# A nanobody against the helix and strand surface of a Pseudomonas ABM domain-containing protein

The surface covered by the binder is partly helix and partly β-strand, with hydrophobic side chains set among polar and charged ones. It belongs to an ABM domain-containing protein from Pseudomonas, and the binder is a nanobody (VHH) of 119 residues. All structures and binding outcomes described here come from computation, not experiment.

Target sequence, possibly one domain of the protein: MAKLVRSIIELETQMDESLHLEILLLLNNIKKNSPRCAGGTFKKNPSSGEWLIELVWYDAASMLAHFSSKSLQVLLKLLASRCSRLSFGEVSNTATLSCAASA

Starting nanobody: EVQLLESGGGLVQPGGSLRLSCAASGRISSIYYMAWFRQAPGKERELVSEIWGDGSISYADSVKGRFTISRDNSKNTLYLQMNSLKPEDTAVYYCNALVYGGGRYTLYWGQGTLVTVSS

Predicted complex (target, then binder):
């Protein structure tokens, strides 16, 4: 069984409907342009108030190629201008994050 | 932890030049992205120029041909050479960066440096 790998973007912002839609459109574009992306979620953590973008990849090479992609750069440019906190990277195995079904 | 410190702002006449610096300090393994933003009084913050870890660069249309972004990786320092300055370039200039540390890339902002272009 192939082992899936996950990438995460954590962000803190005053989310409005316009920004939410822009992020969704950019995420859909990432999924369309990344055939090795198995899926993803975009959700708010109700306890912390932070937003989580999680993408699932069929292999690590595809995830690393995504980290160099123009479609990620477009998303990160938007987030860097609108967010008070932003981080991204590979999900740590020891810090397992819940994968909530959405979108 | 990482800190960004801008310098090089000041008062200059139209047509003049300034060179901004943004020094990154702290625990830095790699830098994914660095950029200059500016915010004029009463306006939204706007992207001026950016440089990515792969070396790719972009500029806002309003500054193309006048401003040049560069980075000295040995000093973890971002520069913005601003030539042919106009009164419209008056703003507080901020740098930001996505920097690897603690298993993640994290966004940091500097506190800004004021550029005033006025006769």
């Amino acid at each position: 069984m192939a082992k899936l790998v996950r990438s995460i973007i954590e962000l803190e912002t005053q989310m409005d409907e316009s920004l939410h839609l822009e992020i969704l459109l950019l995420l859909n574009n990432i999924k369309k342009n990344s055939p090795r992306c198995a899926g993803g979620t975009f959700k708010k953590n109700p306890s912390s108030g932070e937003w989580l973008i999680e993408l699932v990849w069929y292999d690590a090479a595809s995830m690393l190629a995504h980290f160099s992609s123009k479609s990620l750069q477009v998303l990160l440019k938007l987030l860097a201008s609108r967010c008070s906190r932003l981080s991204f990277g590979e999900v740590s195995n020891t810090a397992t994050l819940s994968c909530a079904a959405s979108a | 932890e990482v800190q960004l410190l801008e310098s090089g702002g000041g008062l200059v006449q139209p047509g003049g030049s300034l060179r901004l610096s943004c020094a990154a300090s702290g625990r830095i393994s790699s830098i994914y992205y660095m950029a200059w933003f500016r915010q004029a009084p009463g306006k939204e913050r706007e992207l001026v120029s950016e440089i990515w870890g792969d070396g790719s660069i972009s500029y806002a249309d309003s500054v193309k041909g006048r401003f040049t972004i560069s980075r000295d990786n040995s000093k973890n320092t971002l520069y913005l050479q601003m030539n042919s300055l106009k009164p419209e370039d008056t703003a507080v200039y901020y740098c930001n960066a996505l920097v690897y540390g603690g298993g993640r890339y994290t966004l940091y902002w500097g506190q800004g440096t004021l550029v005033t272009v006025s006769s």

Numbering is sequential along each chain rather than following an antibody scheme. Every mutation is in the binder, and each variant is built on and compared with the baseline, the best design up to that point.

## 1. Ser56Asn

Ser56, in CDR2, only grazes target Lys70. The affinity prediction for Ser56Asn is essentially flat, and the baseline stands. Asparagine makes the same marginal contact, and a hydrogen bond gained elsewhere, from binder Arg104 to target Ser87, brings no evident advantage.

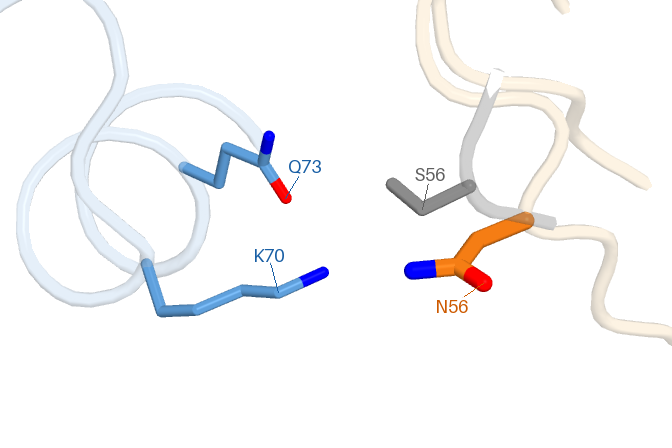
Ser56Asn near target Lys70 and Gln73, with the old side chain gray, the new one orange and target residues blue. These views use one predicted model apiece and draw its polar contacts as dashes; the description keeps to bonds found in a majority of the models.

## 2. Tyr105Ser and Leu107Glu

In CDR3, Tyr105 rests against target Phe88 and Leu107 against target Ala80 and Leu86, with backbone-to-backbone hydrogen bonds to Phe88 and Leu86, respectively. The double mutant looks like a large step backward in predicted binding and is discarded. The complex cannot be modelled reliably. Losing a ring while placing a charge beside hydrophobic residues plausibly undermines the strand pairing.

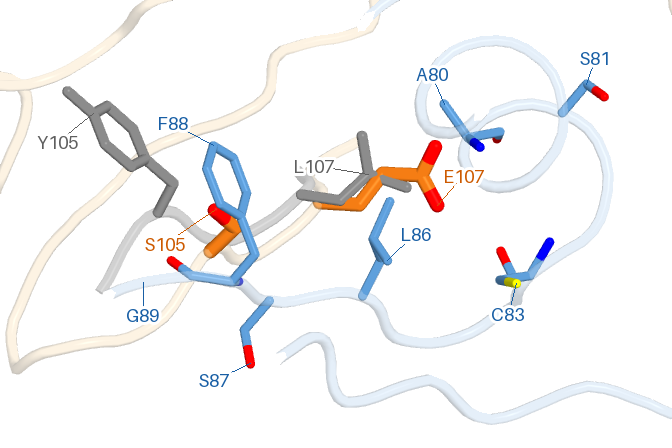
Tyr105Ser and Leu107Glu, overlaid on the baseline pose, near target Ala80, Leu86 and Phe88.

## 3. Tyr33Trp

Tyr33, in CDR1, just reaches target Ala80. With Tyr33Trp, the binder is predicted to bind more tightly, and this becomes the baseline. Tryptophan settles against Ala80, while binder Arg104 gains contact with target Gly89. The larger indole probably fills space that alanine's small side chain leaves open.

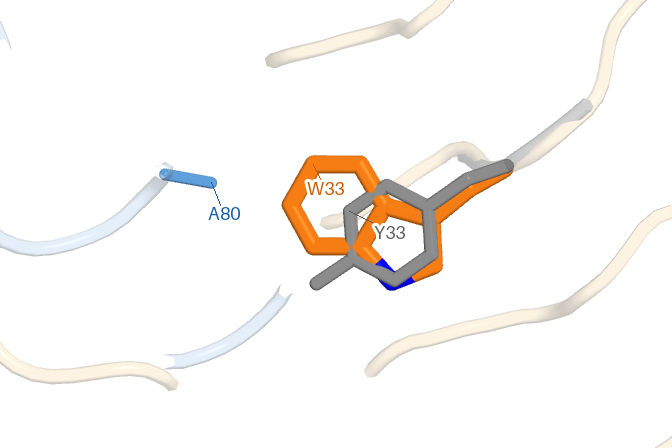
Tyr33Trp beside target Ala80.

## 4. Tyr32Asn and Tyr105Ala

Tyr32, in CDR1, hydrogen-bonds to the backbone of target Phe67 and lies against Leu76 and Phe88; Tyr105 also meets Phe88. Against the baseline, the variant's computed binding is judged far worse, and it is dropped. No dependable binding mode emerges, perhaps because two rings are withdrawn from Phe88 together.

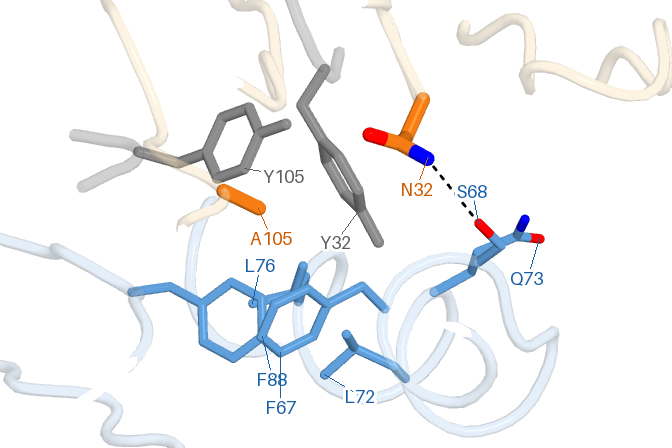
Tyr32Asn and Tyr105Ala near target Phe67, Leu76 and Phe88.

## 5. Glu50Trp and Trp52Phe

In CDR2, Glu50 lies along target Lys77 and forms a salt bridge with it, while Trp52 touches target Gln73. Predicted affinity goes up, and both mutations enter the baseline. Trp50 spans Gln73 and Lys77, and Phe52 retains Gln73. Binder Tyr32 gains target Gln73, Trp33 gains Leu76, and Leu98 trades Leu76 for Phe88. Broader contact with the helix may offset the lost salt bridge, although neither mutation can be credited alone.

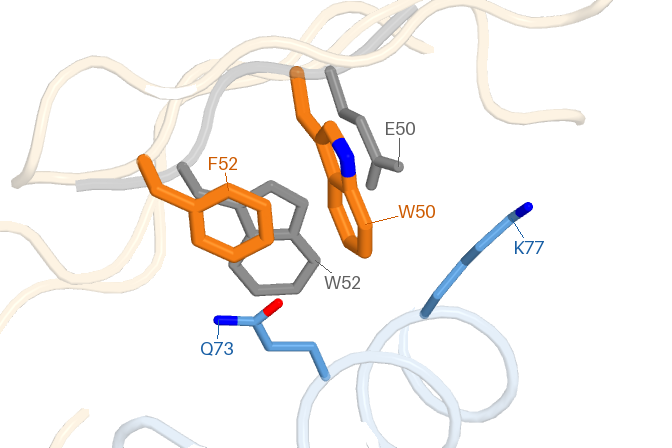
Glu50Trp and Trp52Phe beside target Gln73 and Lys77.

## 6. Trp33Tyr and Tyr105Gln

Trp33 now covers target Leu76 and Ala80, and Tyr105 sits against target Phe88. This mutant looks like a major setback in predicted binding, so the baseline is retained. Its placement on the target is uncertain. Tyr33 was compatible with the starting complex, which casts more suspicion on the flexible, polar glutamine at 105.

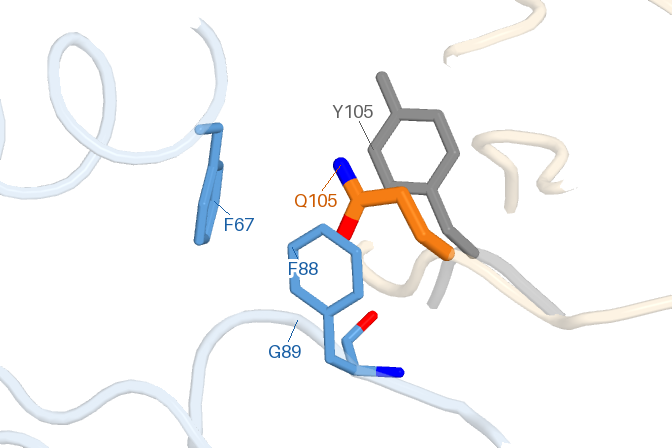
Tyr105Gln near target Phe67, Phe88 and Gly89.

## 7. Arg104Gln and Tyr105Trp

Arg104, in CDR3, forms a salt bridge with target Glu10 and shares Phe88 with Tyr105. With these mutations, the binder is predicted to bind less tightly, and neither is kept. Trp105 preserves the backbone bond and packing at Phe88, but Gln104 only skims target Glu10, Ser87, Phe88 and Gly89. The missing charge pair is a likely cost, though the bulkier ring may contribute.

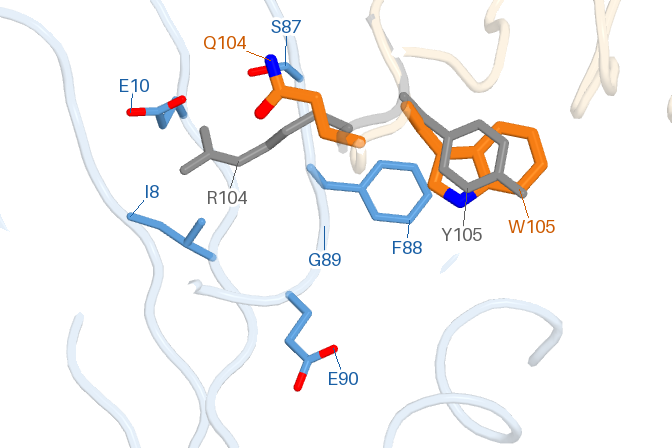
Arg104Gln and Tyr105Trp near target Glu10, Ser87, Phe88 and Gly89.

## 8. Tyr32Gln and Tyr105Phe

Tyr32 bonds to the backbone of target Phe67 and nestles among Phe67, Gln73, Leu76 and Phe88, while Tyr105 adjoins Phe88. The variant's computed binding is judged much poorer than the baseline's, and it is set aside. No trustworthy complex is obtained. Since phenylalanine keeps the ring at 105, the more drastic change at 32 is the likelier cause.

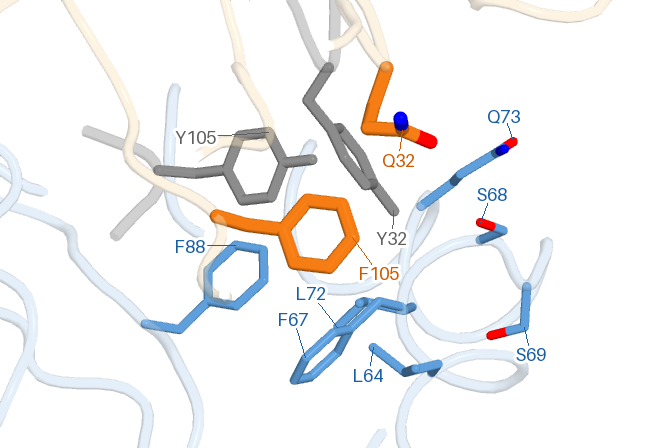
Tyr32Gln and Tyr105Phe near target Phe67, Gln73 and Phe88.

## 9. Tyr32Leu and Trp50Glu

Tyr32 occupies its site beside target Phe67, and Trp50 lies over target Gln73 and Lys77. Predicted affinity falls sharply, leaving the baseline in place. The binder shifts, with Trp33 losing target Leu76 and Tyr105 gaining Phe67. Glu50 restores the Lys77 salt bridge, but Leu32 merely brushes target Phe67, Ser68, Gln73 and Leu76. Hydrophobicity alone seems a poor substitute for tyrosine's reach and hydroxyl.

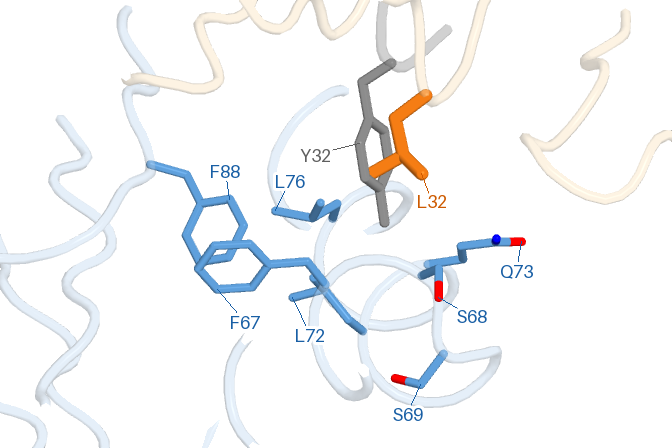
Tyr32Leu near target Phe67, Gln73, Leu76 and Phe88.

## 10. Ser56Asn

In the present baseline, Ser56 has no persistent contact with the target. The mutant looks like a wash in predicted binding and is not adopted. Asn56 also fails to engage the target, which probably accounts for the indifference.

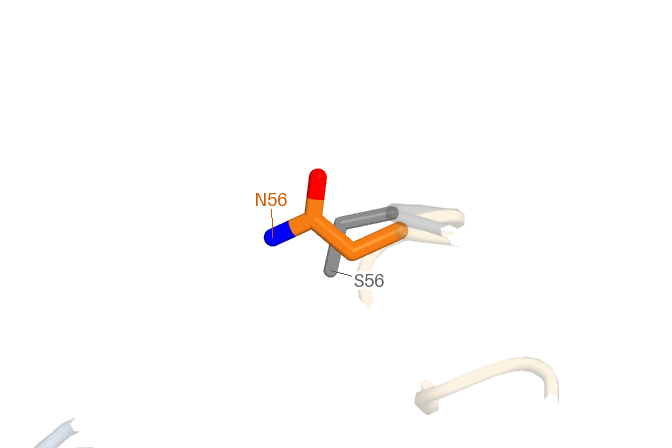
Ser56Asn, with no target residue close enough to be drawn.

## 11. Trp50Asp and Phe52Ser

Trp50 contacts target Gln73 and Lys77, and Phe52 contacts Gln73. With both replaced, the binder is predicted to bind about as tightly, and the baseline is unchanged. Asp50 forms a salt bridge with Lys77, Ser52 loses touch with the target, and binder Trp33 gains Lys77. Lysine offers both a charged tip and an aliphatic stem, so charge pairing and a neighbouring indole may compensate for the two lost rings.

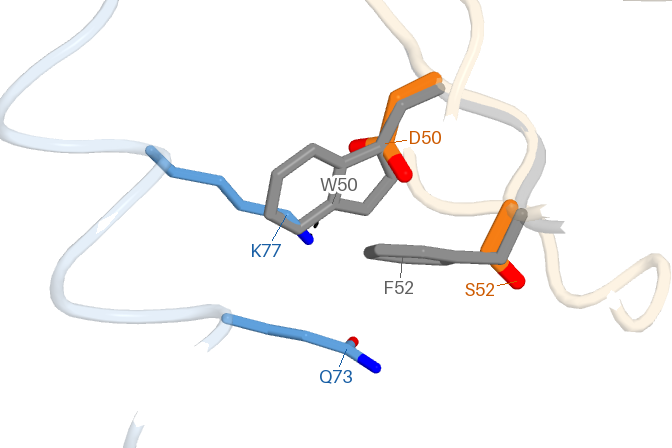
Trp50Asp and Phe52Ser beside target Gln73 and Lys77.

## 12. Tyr32Ser

Tyr32 hydrogen-bonds to the target's Phe67 backbone and touches Phe67, Gln73, Leu76 and Phe88. Computed binding for Tyr32Ser is judged far worse than the baseline's, and tyrosine stays. Serine makes no lasting contact, presumably because its hydroxyl sits on too short a side chain. This single mutation isolates position 32 and suggests that it contributes to the losses in variants 4, 8 and 9.

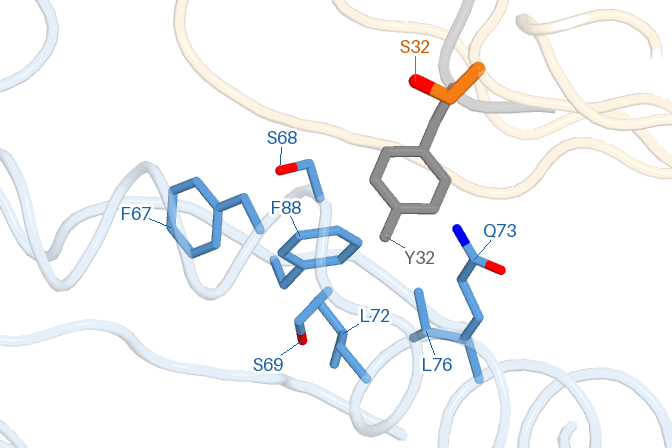
Tyr32Ser near target Phe67, Gln73, Leu76 and Phe88.

## 13. Trp33Tyr, Phe52Trp and Val99Ile

Trp33 lies against target Leu76 and Ala80, and Phe52 against Gln73; Val99, in CDR3, makes no regular contact. Predicted affinity goes down, and the variant is not retained. Tyr33 hardly reaches Ala80, Trp52 meets Gln73 and Lys77, and Ile99 stays clear. Binder Trp50 gains Ala80 and Ser58 bonds to Lys77, but Tyr32, Leu47 and Leu107 each lose a helix contact. The smaller ring at 33 plausibly contributes, in keeping with variant 3.

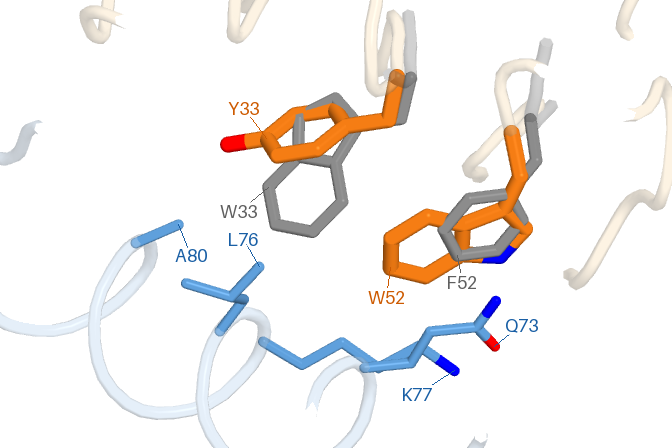
Trp33Tyr and Phe52Trp near target Gln73, Leu76, Lys77 and Ala80.

## 14. Tyr32Trp, Trp33Ser and Leu107Val

Tyr32 bonds to target Phe67, Trp33 covers Leu76 and Ala80, and Leu107 meets Ala80 and Leu86. The triple mutant looks like a large step backward in predicted binding and is abandoned. Its orientation remains unresolved. Tryptophan lacks tyrosine's hydroxyl and the other substitutions shrink the cover over Ala80, but their effects cannot be separated.

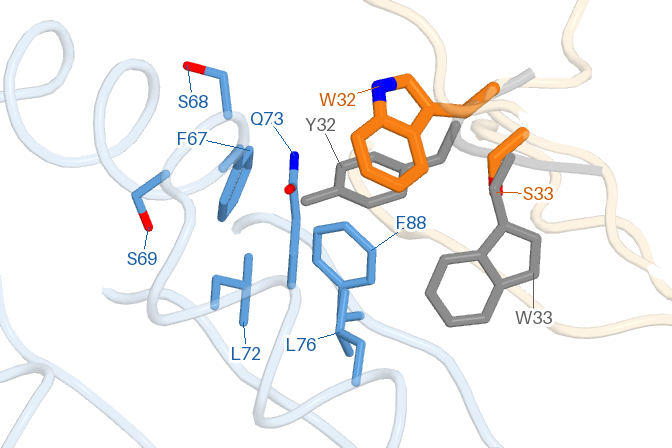
Tyr32Trp and Trp33Ser, overlaid on the baseline pose, near target Phe67, Gln73, Leu76 and Phe88.

## 15. Tyr32Asn and Leu98Trp

Tyr32 reaches from target Phe67 to Phe88, which Leu98 of CDR3 also touches. With this pair, the binder is predicted to bind far less tightly, and the baseline holds. Asn32 disengages, Trp98 contacts target Leu86 and Phe88, and binder Trp33 exchanges Ala80 for Phe88. Added bulk at 98 apparently cannot replace the tyrosine.

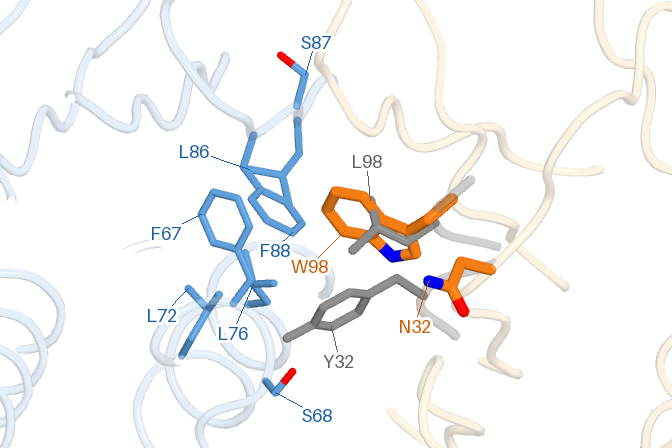
Tyr32Asn and Leu98Trp near target Phe67, Leu76, Leu86 and Phe88.

## 16. Ser56Asn, Ile57Gln and Leu98Ile

Ser56 and Ile57, in CDR2, have no consistent target contact, whereas Leu98 touches target Phe88. The variant's computed binding is judged better, and all three mutations join the baseline. Ile98 keeps Phe88 and Gln57 remains out of contact. Binder Asn56 and Asp54 now hydrogen-bond to target Gln73, and Asn96 to the Ala80 backbone. Trp33 trades Leu76 for Lys77, while Tyr32 loses Gln73 and Phe37 loses Ala80. The new polar bonds may explain the gain, but Ser56Asn alone was neutral twice, so the combination receives the credit.

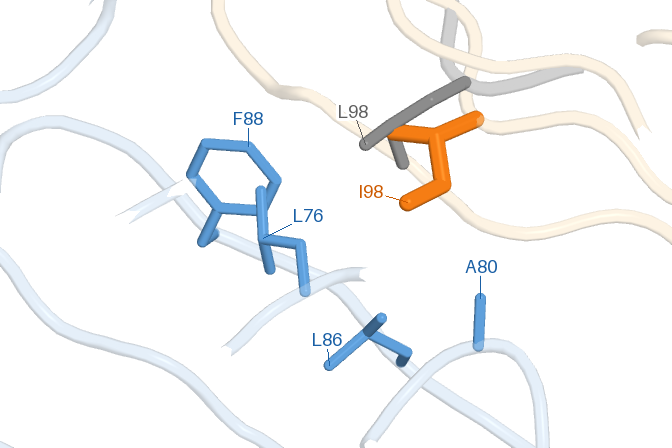
Leu98Ile near target Leu76, Ala80, Leu86 and Phe88.

## 17. Trp50Gly, Phe52Ile and Leu107Phe

Trp50 rests on target Lys77, Phe52 on Gln73, and Leu107 on Ala80 and Leu86. Predicted affinity drops steeply, and none of the mutations is kept. Gly50 loses contact, Ile52 retains Gln73, and Phe107 adds Leu76 to its existing contacts. Among other rearrangements, binder Tyr32 loses Leu76, Trp33 loses Ala80, and Asp54 loses its Gln73 bond. Unlike aspartate, glycine offers Lys77 nothing, and the larger Phe107 may crowd its neighbours.

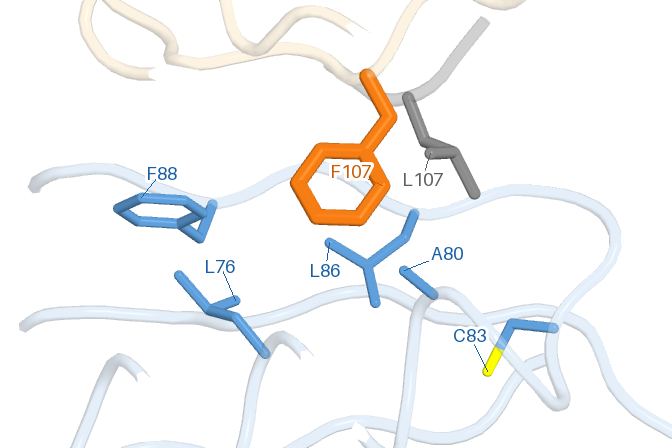
Leu107Phe near target Leu76, Ala80, Leu86 and Phe88.

## 18. Trp33Tyr, Trp50Glu and Tyr105Trp

Trp33 contacts target Lys77 and Ala80, Trp50 contacts Lys77, and Tyr105 pairs with Phe88. The mutant looks like a step backward in predicted binding, and the baseline remains. Tyr33 keeps only Ala80, Glu50 forms a salt bridge with Lys77, and Trp105 preserves the Phe88 contacts. Binder Arg104 gains a bond to the Phe88 backbone, but Leu47 loses Lys77 and Trp109 loses its bond to the Cys83 backbone. Thinner cover over Lys77 is one possible explanation.

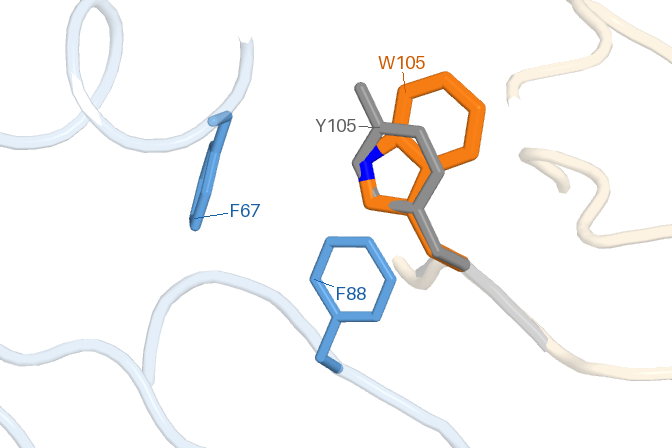
Tyr105Trp near target Phe67 and Phe88.

## The resulting design and what the target favors

The best design is variant 16, which carries Tyr33Trp, Glu50Trp, Trp52Phe, Ser56Asn, Ile57Gln and Leu98Ile. It is predicted to bind far better than the starting nanobody, and its interface is modelled with confidence.

Final sequence: EVQLLESGGGLVQPGGSLRLSCAASGRISSIYWMAWFRQAPGKERELVSWIFGDGNQSYADSVKGRFTISRDNSKNTLYLQMNSLKPEDTAVYYCNAIVYGGGRYTLYWGQGTLVTVSS

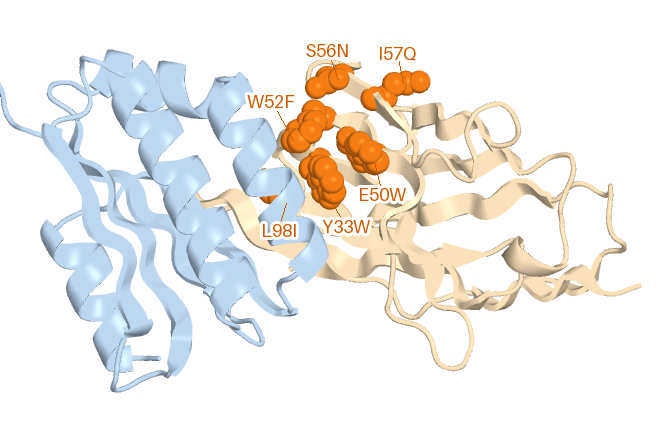
The final complex, with the target pale blue, the binder pale orange and side chains that differ from the start shown as orange spheres.

On the target's helical surface, the predictions favor tyrosine at binder position 32, bonded to the Phe67 backbone and resting on Leu76, and tryptophan at 33, covering Lys77 and Ala80. Target Lys77 suits tryptophan at 50, although aspartate, paired with Ser52, does about as well in an earlier baseline. Target Gln73 accepts Phe52 alongside polar partners at 54 and 56.

Along the target strand, they favor keeping CDR3's backbone pairing with Leu86 and Phe88, with an aliphatic residue at 98, arginine at 104 for target Glu10, tyrosine at 105 and leucine at 107. These preferences are less certain, because none of those positions is changed alone.

Above all, the predictions argue against replacing Tyr32, since every variant that does so fares far worse. They also disfavor shrinking Trp33 and, more tentatively, placing small or polar residues at 105, substituting Leu107, removing the charge at 104, or leaving position 50 without a side chain to meet Lys77.